# Design review: an antibody Fv against arsenate reductase

Target, arsenate reductase from Pseudomonadota: MITYWHNPRCSKSRAGLAFFEEKGVTVDVRLYQKDGPTLAELTKVQALLDVPAIQMMRRKDALFKELNLSADMDDAALLAAMAEHPALIERPIAFTATTARIGRPTEALAELL

Starting Fv: VH: QVQLVQSGAEVKKPGASVKVSCKASGYSLADRTMNWMRQAPGQGLEWMGWILWDDAETTYADKFQGRVTFTLDTSISTAYMELSRLRSDDTAVYYCARLKWGVTDDGYYWGQGTLVTVSS VL: DVVMTQSPLSLPVTLGQPASISCRSSQSLLFIAGLQLGHWYLQKPGQSPQLLIYLASNRASGVPDRFSGSGSGTDFTLKISRVEAEDVGVYYCMQVLQIRKTFGQGTKLEIK

Folding the sequences together gives this model.
Amino acid sequence: MITYWHNPRCSKSRAGLAFFEEKGVTVDVRLYQKDGPTLAELTKVQALLDVPAIQMMRRKDALFKELNLSADMDDAALLAAMAEHPALIERPIAFTATTARIGRPTEALAELL
Amino acid sequence: QVQLVQSGAEVKKPGASVKVSCKASGYSLADRTMNWMRQAPGQGLEWMGWILWDDAETTYADKFQGRVTFTLDTSISTAYMELSRLRSDDTAVYYCARLKWGVTDDGYYWGQGTLVTVSS
Amino acid sequence: DVVMTQSPLSLPVTLGQPASISCRSSQSLLFIAGLQLGHWYLQKPGQSPQLLIYLASNRASGVPDRFSGSGSGTDFTLKISRVEAEDVGVYYCMQVLQIRKTFGQGTKLEIK
Repeated sequence: MITYWHNPRCSKSRAGLAFFEEKGVTVDVRLYQKDGPTLAELTKVQALLDVPAIQMMRRKDALFKELNLSADMDDAALLAAMAEHPALIERPIAFTATTARIGRPTEALAELL
Repeated sequence: QVQLVQSGAEVKKPGASVKVSCKASGYSLADRTMNWMRQAPGQGLEWMGWILWDDAETTYADKFQGRVTFTLDTSISTAYMELSRLRSDDTAVYYCARLKWGVTDDGYYWGQGTLVTVSS
Repeated sequence: DVVMTQSPLSLPVTLGQPASISCRSSQSLLFIAGLQLGHWYLQKPGQSPQLLIYLASNRASGVPDRFSGSGSGTDFTLKISRVEAEDVGVYYCMQVLQIRKTFGQGTKLEIK
């Protein structure tokens, strides 16, 4: 089962859903800005992505600067910020029980198949 | 495991410049800062600033603004700190440091330090 | 800048006895989810600094449980329950709340 953290207002997030639809793959769509991921969920997804927490974030978003965040913060702090402020989360992110990918580029999502 | 290996000790005269290298190995560098710190003999630690590996964006401590330049050569995983118009009070051990990542307890990986001596 | 003020700056301790170091920040280090963005480092003679405590109260990997950190807001404490010879060095508190990182002045721990 693939979980898909979706923002309908984001073109890359829409492209990732289209990618799975073209392959005939059904995903469990989560509107993560409305139903924000918990700290535990973000921590698990970070472990599956195997990247620093900063790579899961929209560093260019105004909220990032407003919260005084930086690329040099500990992962625990960045994960907590994403749990509190889901708008900070990079999208799309899709994952299974064992594998996660950020859909930038969209083709990276093929690793979940 | 990340390793940070710095260039060797240097002796410089006042007014000169020094460029310290810091070679990183062990995992991808693309998403973290490289920090530079220094410590004068018998003194405490002082943060000089950082450079982001992704786009080479820099932040310098005010004390060093205009005298320090951080650069990267990502093709060899190496960061550089250049300090110009050296004064005798720039004599210090210079460290590069990179934040560890993961879900627990990760502070910085530190380089071994580079002693820069500024004497006339 | 956030100023970090340590006390004491010199700490002679009898081997086996407890030690306590305090650090006060000029601003609260409180962050999202109650996190306190302060760290403690030990620099042993001739070595690079090594992390002891992160986020005010969490021991770094490999740090003996005789080390503990506590505090919130502007007041932070590092405690060593029983000082050993290997604990000699300079202890620094560090704030990581702001982009500009700042350290305390250091506390030199010595065995008397």

The site centers on the target loop from N68 to D74 and the helix that begins at D75. Target D72, D74 and D75 form an acidic cluster, flanked by nonpolar patches at V51 and P52 and at L69, M73 and A77. Target Q55, R59 and K60 add a polar, partly basic region.

All structures and binding effects described here are computed, not measured. Numbering is sequential along each chain, and each design is compared with the parent sequence, the best one up to that point.

## 1. Heavy-chain W101N / light-chain F31W

The predicted effect of W101N/F31W on binding is strongly unfavorable. In the parent sequence, heavy-chain W101 lies against target D50, V51 and P52, while light-chain F31 covers target L69, M73 and A77. The variant cannot be placed reliably on the target. Asparagine may offer too little nonpolar surface, or tryptophan may crowd its patch, but the effects cannot be separated. Neither edit is kept.

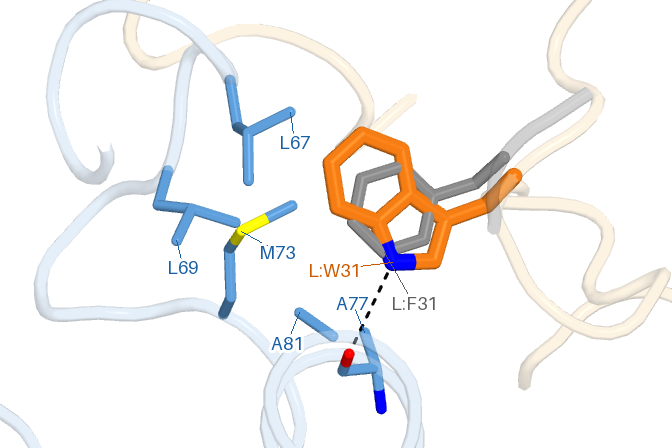
Light-chain F31W, with the old side chain in gray, the new one in orange, and target L67, L69, M73, A77 and A81 in blue. These views use one predicted model apiece and draw its polar contacts as dashes; the text goes by what most predictions agree on, which may be fewer bonds.

## 2. Light-chain L37W

L37W is expected to leave the Fv far less able to bind. This CDR-L1 leucine only grazes target M73 and A77, and with tryptophan no dependable bound arrangement emerges. A light contact need not mean spare room, and the bulky indole probably does not fit. Leucine stays.

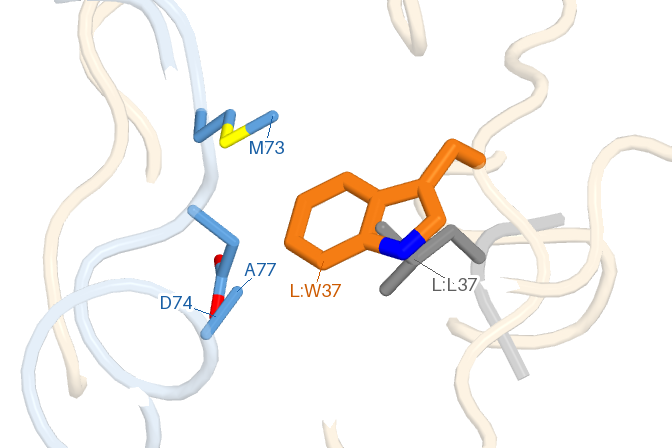
Light-chain L37W beside target M73, D74 and A77.

## 3. Heavy-chain D31G

The D31G variant is predicted to bind more strongly. The CDR-H1 aspartate touches and hydrogen-bonds to target Q55, whereas glycine just skims I54, Q55 and A71. Elsewhere, heavy-chain E57 replaces heavy-chain D54 in a salt bridge with target R59, and light-chain L37 settles against target A77. Removing the side chain may let the surrounding loops seat better. D31G is carried forward.

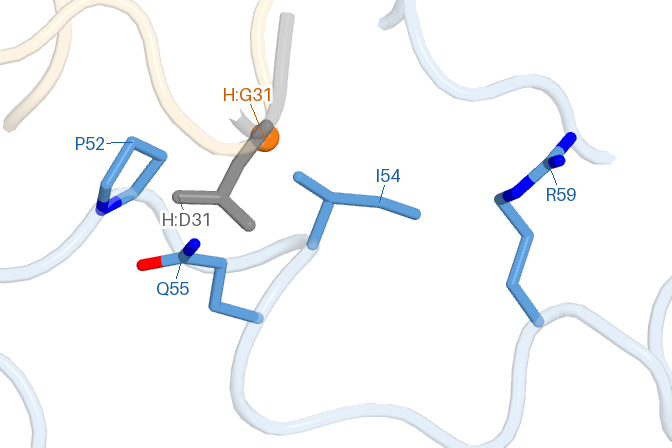
Heavy-chain D31G with target P52, I54, Q55 and R59.

## 4. Light-chain L37I

The bottom line on L37I is poorer predicted binding. Leucine rests on target A77, but isoleucine makes only glancing contact with D74 and A77. Heavy-chain T33 and light-chain I99 also lose their packing on target A71 and S70, respectively, and new hydrogen bonds from heavy-chain R32 to the target backbone do not compensate. Together with L37W, this suggests that both size and branching matter here. The edit is dropped.

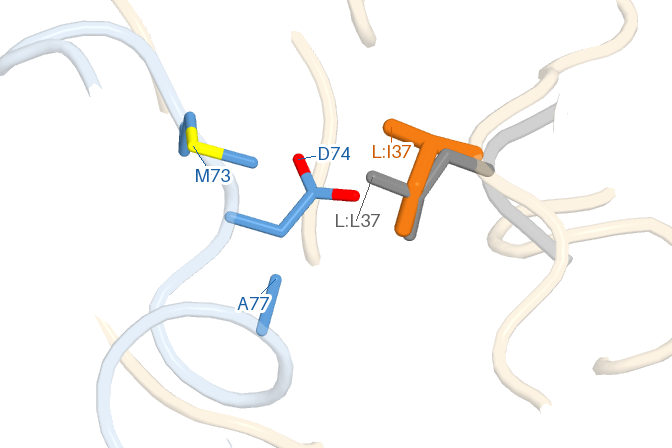
Light-chain L37I near target M73, D74 and A77.

## 5. Light-chain I99T

Modelling places I99T about level with the parent sequence. The CDR-L3 isoleucine leans on target S70, which threonine hardly reaches. Heavy-chain D54 gains a hydrogen bond to target Q55, while the losses include the salt bridge between heavy-chain R32 and target D75. The isoleucine contact appears dispensable, but the edit offers no advantage and is not adopted.

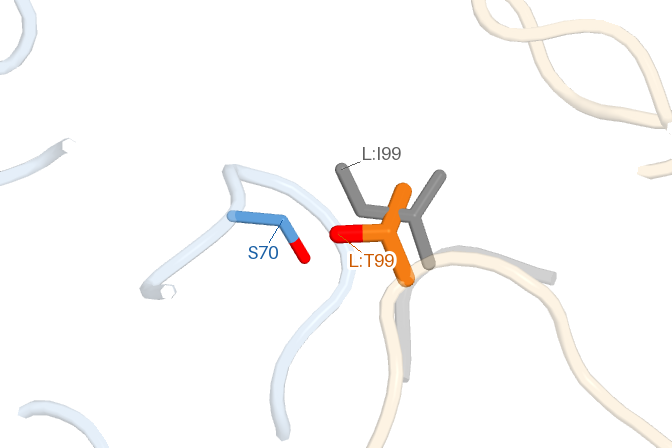
Light-chain I99T next to target S70.

## 6. Heavy-chain T33N

When T33N is introduced, the modelled complex is weaker. The CDR-H1 threonine fits against target A71 and D72 and hydrogen-bonds to D72. Asparagine, although also a hydrogen-bond donor, scarcely touches either. Salt bridges from heavy-chain D55 to target R59 and from light-chain K101 to target D72 disappear too. Threonine's compact pairing of hydroxyl and methyl probably suits this loop, and it is retained.

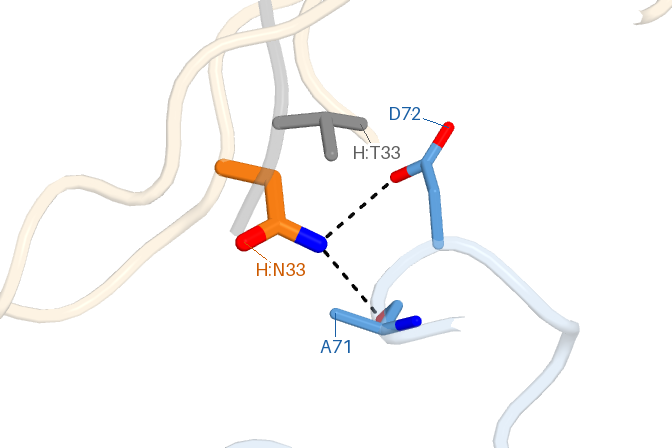
Heavy-chain T33N with target A71 and D72.

## 7. Heavy-chain L99A / light-chain V96G

L99A/V96G has essentially no effect on predicted binding. Heavy-chain L99, in CDR-H3, sits against target D72 and M73, and alanine keeps only a faint contact with D72. Light-chain V96 brushes target D74, while glycine makes no lasting contact. Either these nonpolar side chains contribute little, or new contacts, such as light-chain L55 against target D74, offset their loss. The parent sequence stands.

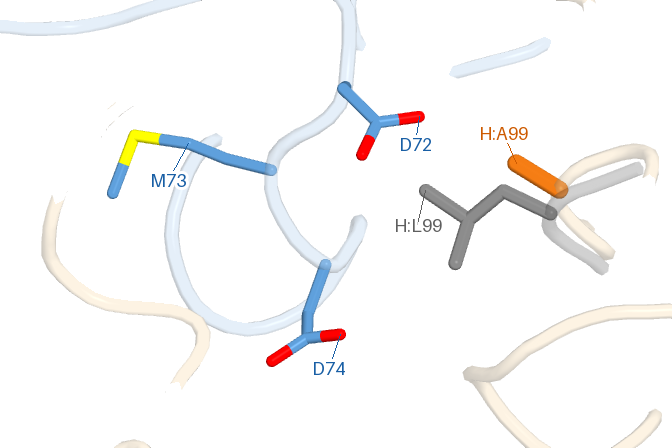
Heavy-chain L99A beside target D72, M73 and D74.

## 8. Heavy-chain L99K

L99K is expected to leave the Fv better able to bind. Where leucine offers only packing against target D72 and M73, lysine lies along D72 and D74, hydrogen-bonds to the D72 backbone and forms a salt bridge with D74. Light-chain L35 also reaches target A76. The likely explanation is that a positive charge complements the acidic cluster as neither leucine nor alanine can. L99K joins the parent sequence.

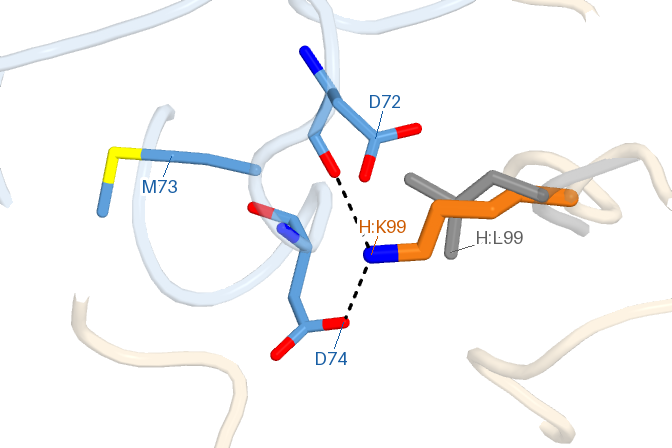
Heavy-chain L99K with target D72, M73 and D74.

## 9. Heavy-chain W101F

The W101F variant is predicted to bind about as strongly as the parent sequence. Phenylalanine covers target D50, V51 and P52 just as the CDR-H3 tryptophan does. This patch seems to call for nonpolar surface without needing the full indole ring. The edit is not carried forward.

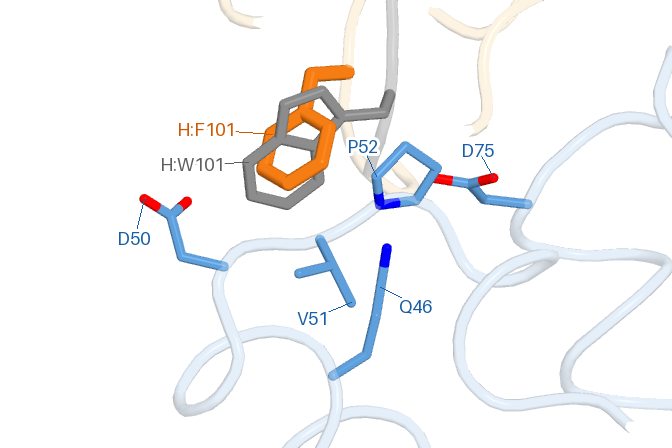
Heavy-chain W101F among target Q46, D50, V51, P52 and D75.

## 10. Heavy-chain D106G / light-chain F31V

For D106G/F31V, the computed result is much poorer binding. Heavy-chain D106 presses against the like-charged target D74 and hydrogen-bonds to the backbone of target D75. Light-chain F31 spans target L69, M73 and A77, a patch that valine may be too short to cover. The variant yields no trustworthy complex to inspect. This design and design 1 both replace F31, which casts suspicion on that change, although neither isolates it. Both edits are discarded.

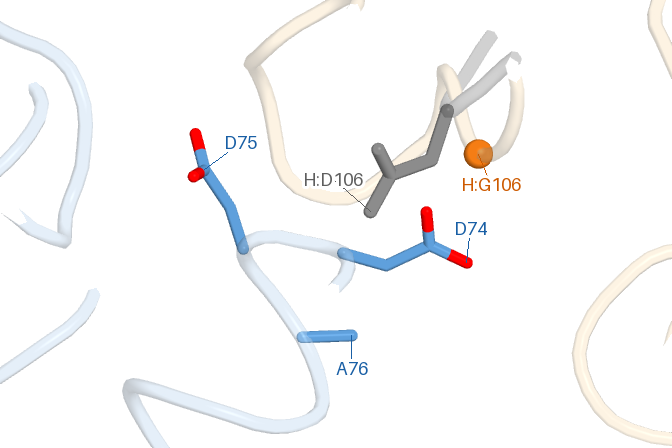
Heavy-chain D106G near target D74, D75 and A76.

## 11. Heavy-chain D54E

The prediction puts D54E roughly on a par with the parent sequence. The CDR-H2 aspartate hydrogen-bonds to target Q55, while the longer glutamate merely brushes it. Heavy-chain D106 also comes close to another like charge, target D75. The hydrogen bond to Q55 seems to count for little, and aspartate stays.

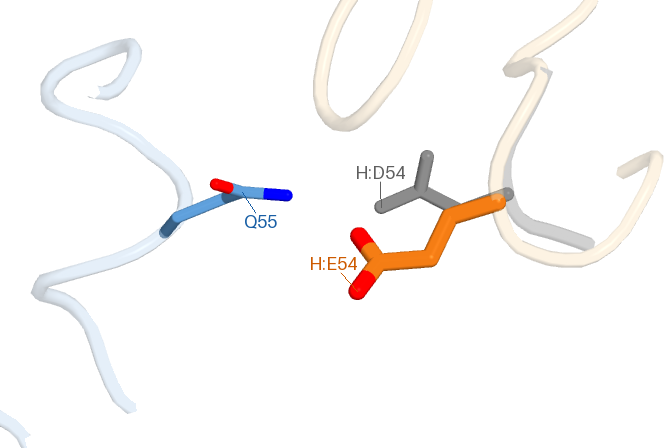
Heavy-chain D54E next to target Q55.

## 12. Heavy-chain L52F / light-chain I99A

With L52F/I99A, the modelled complex is tighter. In CDR-H2, phenylalanine keeps leucine's contacts with target R59 and A71 and extends to I54. Light-chain A99 largely withdraws from target S70, which heavy-chain W50 now touches, and heavy-chain Y108 loses its hydrogen bond to target D72. Broader aromatic packing is a plausible cause, but the smaller alanine may also help by making room. Both edits are kept.

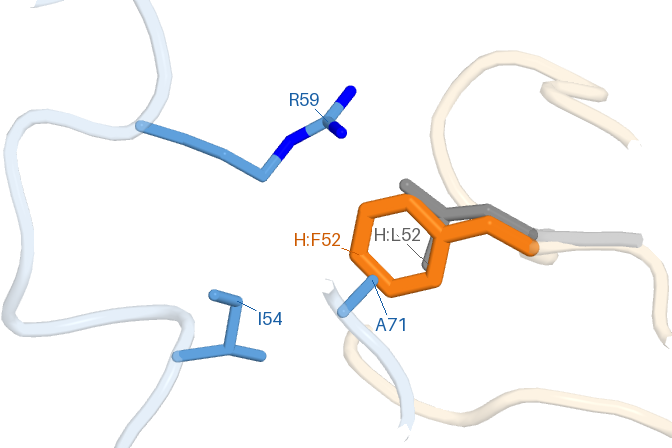
Heavy-chain L52F with target I54, R59 and A71.

## 13. Heavy-chain W50V/D106S

The predicted effect of W50V/D106S is about neutral. The CDR-H2 tryptophan spans target S70, A71 and D72, whereas valine reaches only D72. Serine replaces the like-charge contact of heavy-chain D106 with a hydrogen bond to target D74, but light-chain K101 loses its salt bridge to target D72. Relief of repulsion may be cancelling the lost contacts. The parent sequence is unchanged.

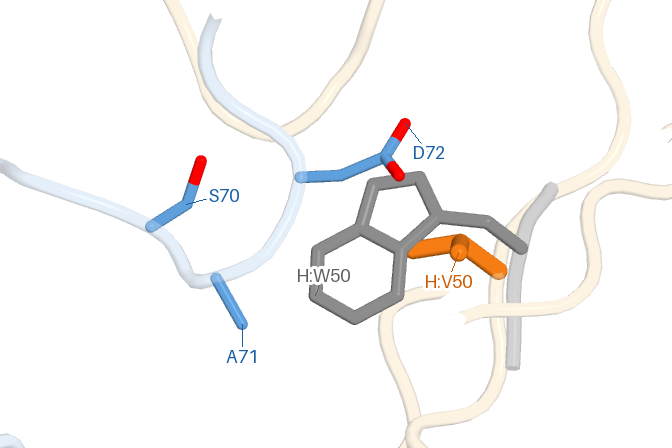
Heavy-chain W50V beside target S70, A71 and D72.

## 14. Light-chain K101S

K101S is expected to leave the Fv less able to bind. The CDR-L3 lysine lies against target D72 and forms a salt bridge with it, while the short, neutral serine barely reaches it. Heavy-chain W50 also loses contact with target S70. Heavy-chain K99 picks up a salt bridge to target D72, but apparently cannot stand in for the missing charge. Lysine is retained.

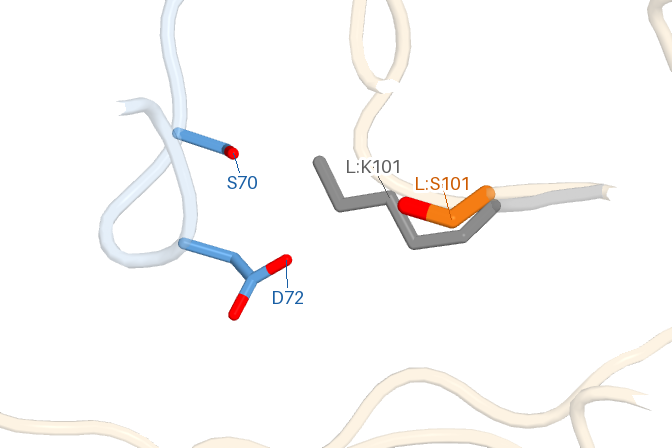
Light-chain K101S near target S70 and D72.

## 15. Heavy-chain W101M/D106P

The W101M/D106P variant is predicted to bind more strongly. Methionine preserves tryptophan's contacts with target D50, V51 and P52. Proline only grazes target D74 and removes the negative charge beside it. Elsewhere in CDR-H3, K99 adds a salt bridge to target D72 and V103 reaches target A76. Reduced repulsion, a stiffer loop or methionine's adaptable shape could each contribute, so neither edit takes sole credit. Both are carried forward.

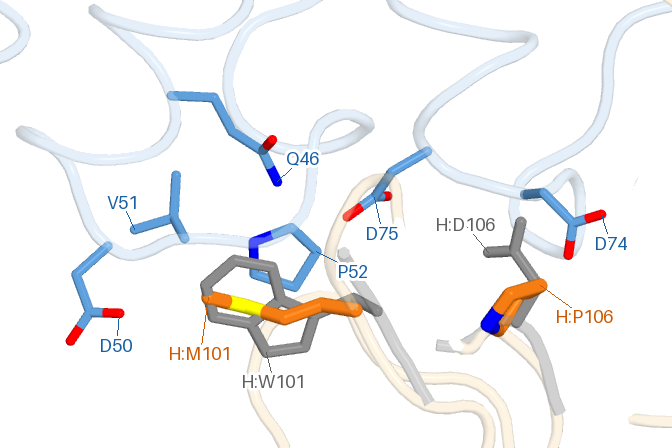
Heavy-chain W101M/D106P with target Q46, D50, V51, P52, D74 and D75.

## The resulting sequence

Design 15 is the best of the series and is predicted to bind far better than the starting Fv. It carries heavy-chain D31G/L52F/L99K/W101M/D106P and light-chain I99A.

Final Fv: VH: QVQLVQSGAEVKKPGASVKVSCKASGYSLAGRTMNWMRQAPGQGLEWMGWIFWDDAETTYADKFQGRVTFTLDTSISTAYMELSRLRSDDTAVYYCARKKMGVTDPGYYWGQGTLVTVSS VL: DVVMTQSPLSLPVTLGQPASISCRSSQSLLFIAGLQLGHWYLQKPGQSPQLLIYLASNRASGVPDRFSGSGSGTDFTLKISRVEAEDVGVYYCMQVLQARKTFGQGTKLEIK

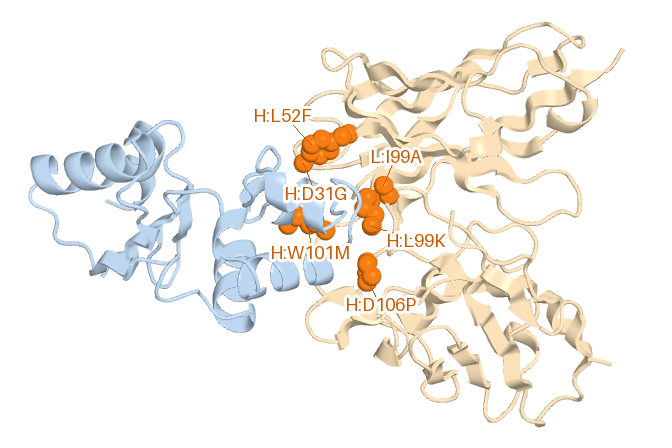
The whole final complex, with the target in pale blue, the binder in pale orange and the side chains that differ from the start as orange spheres.

## What this target wants from a binder

The predictions favor positive charges and hydrogen-bond donors around the acidic cluster. In the confidently modelled final interface, heavy-chain K99 pairs with target D72 and D74, and light-chain K101 with D72. Hydrogen bonds run from heavy-chain T33 and N35 to target D72, from light-chain H39 to target D74, and from the heavy-chain G102 backbone to target D75. Single edits support both lysines and the threonine. Acidic side chains find partners at target R59 and K60, the region that heavy-chain D55 and E57 engage.

Around this core, the favored side chains are mostly nonpolar. Light-chain F31 covers target L69, M73 and A77, with leucine preferred at light-chain 37. Heavy-chain 101 accepts tryptophan, phenylalanine or, alongside D106P, methionine. Aromatic heavy-chain W50 and F52 flank target A71, and glycine outperforms aspartate at heavy-chain 31. Heavy-chain 54 and light-chain 99 tolerate the replacements tried.

The predictions argue against tryptophan or isoleucine at light-chain 37, asparagine at heavy-chain 33, and removing the charge at light-chain 101. More tentatively, because the evidence comes from paired edits, they discourage replacing light-chain F31, putting a small polar residue at heavy-chain 101, or leaving an acid at heavy-chain 106 beside target D74.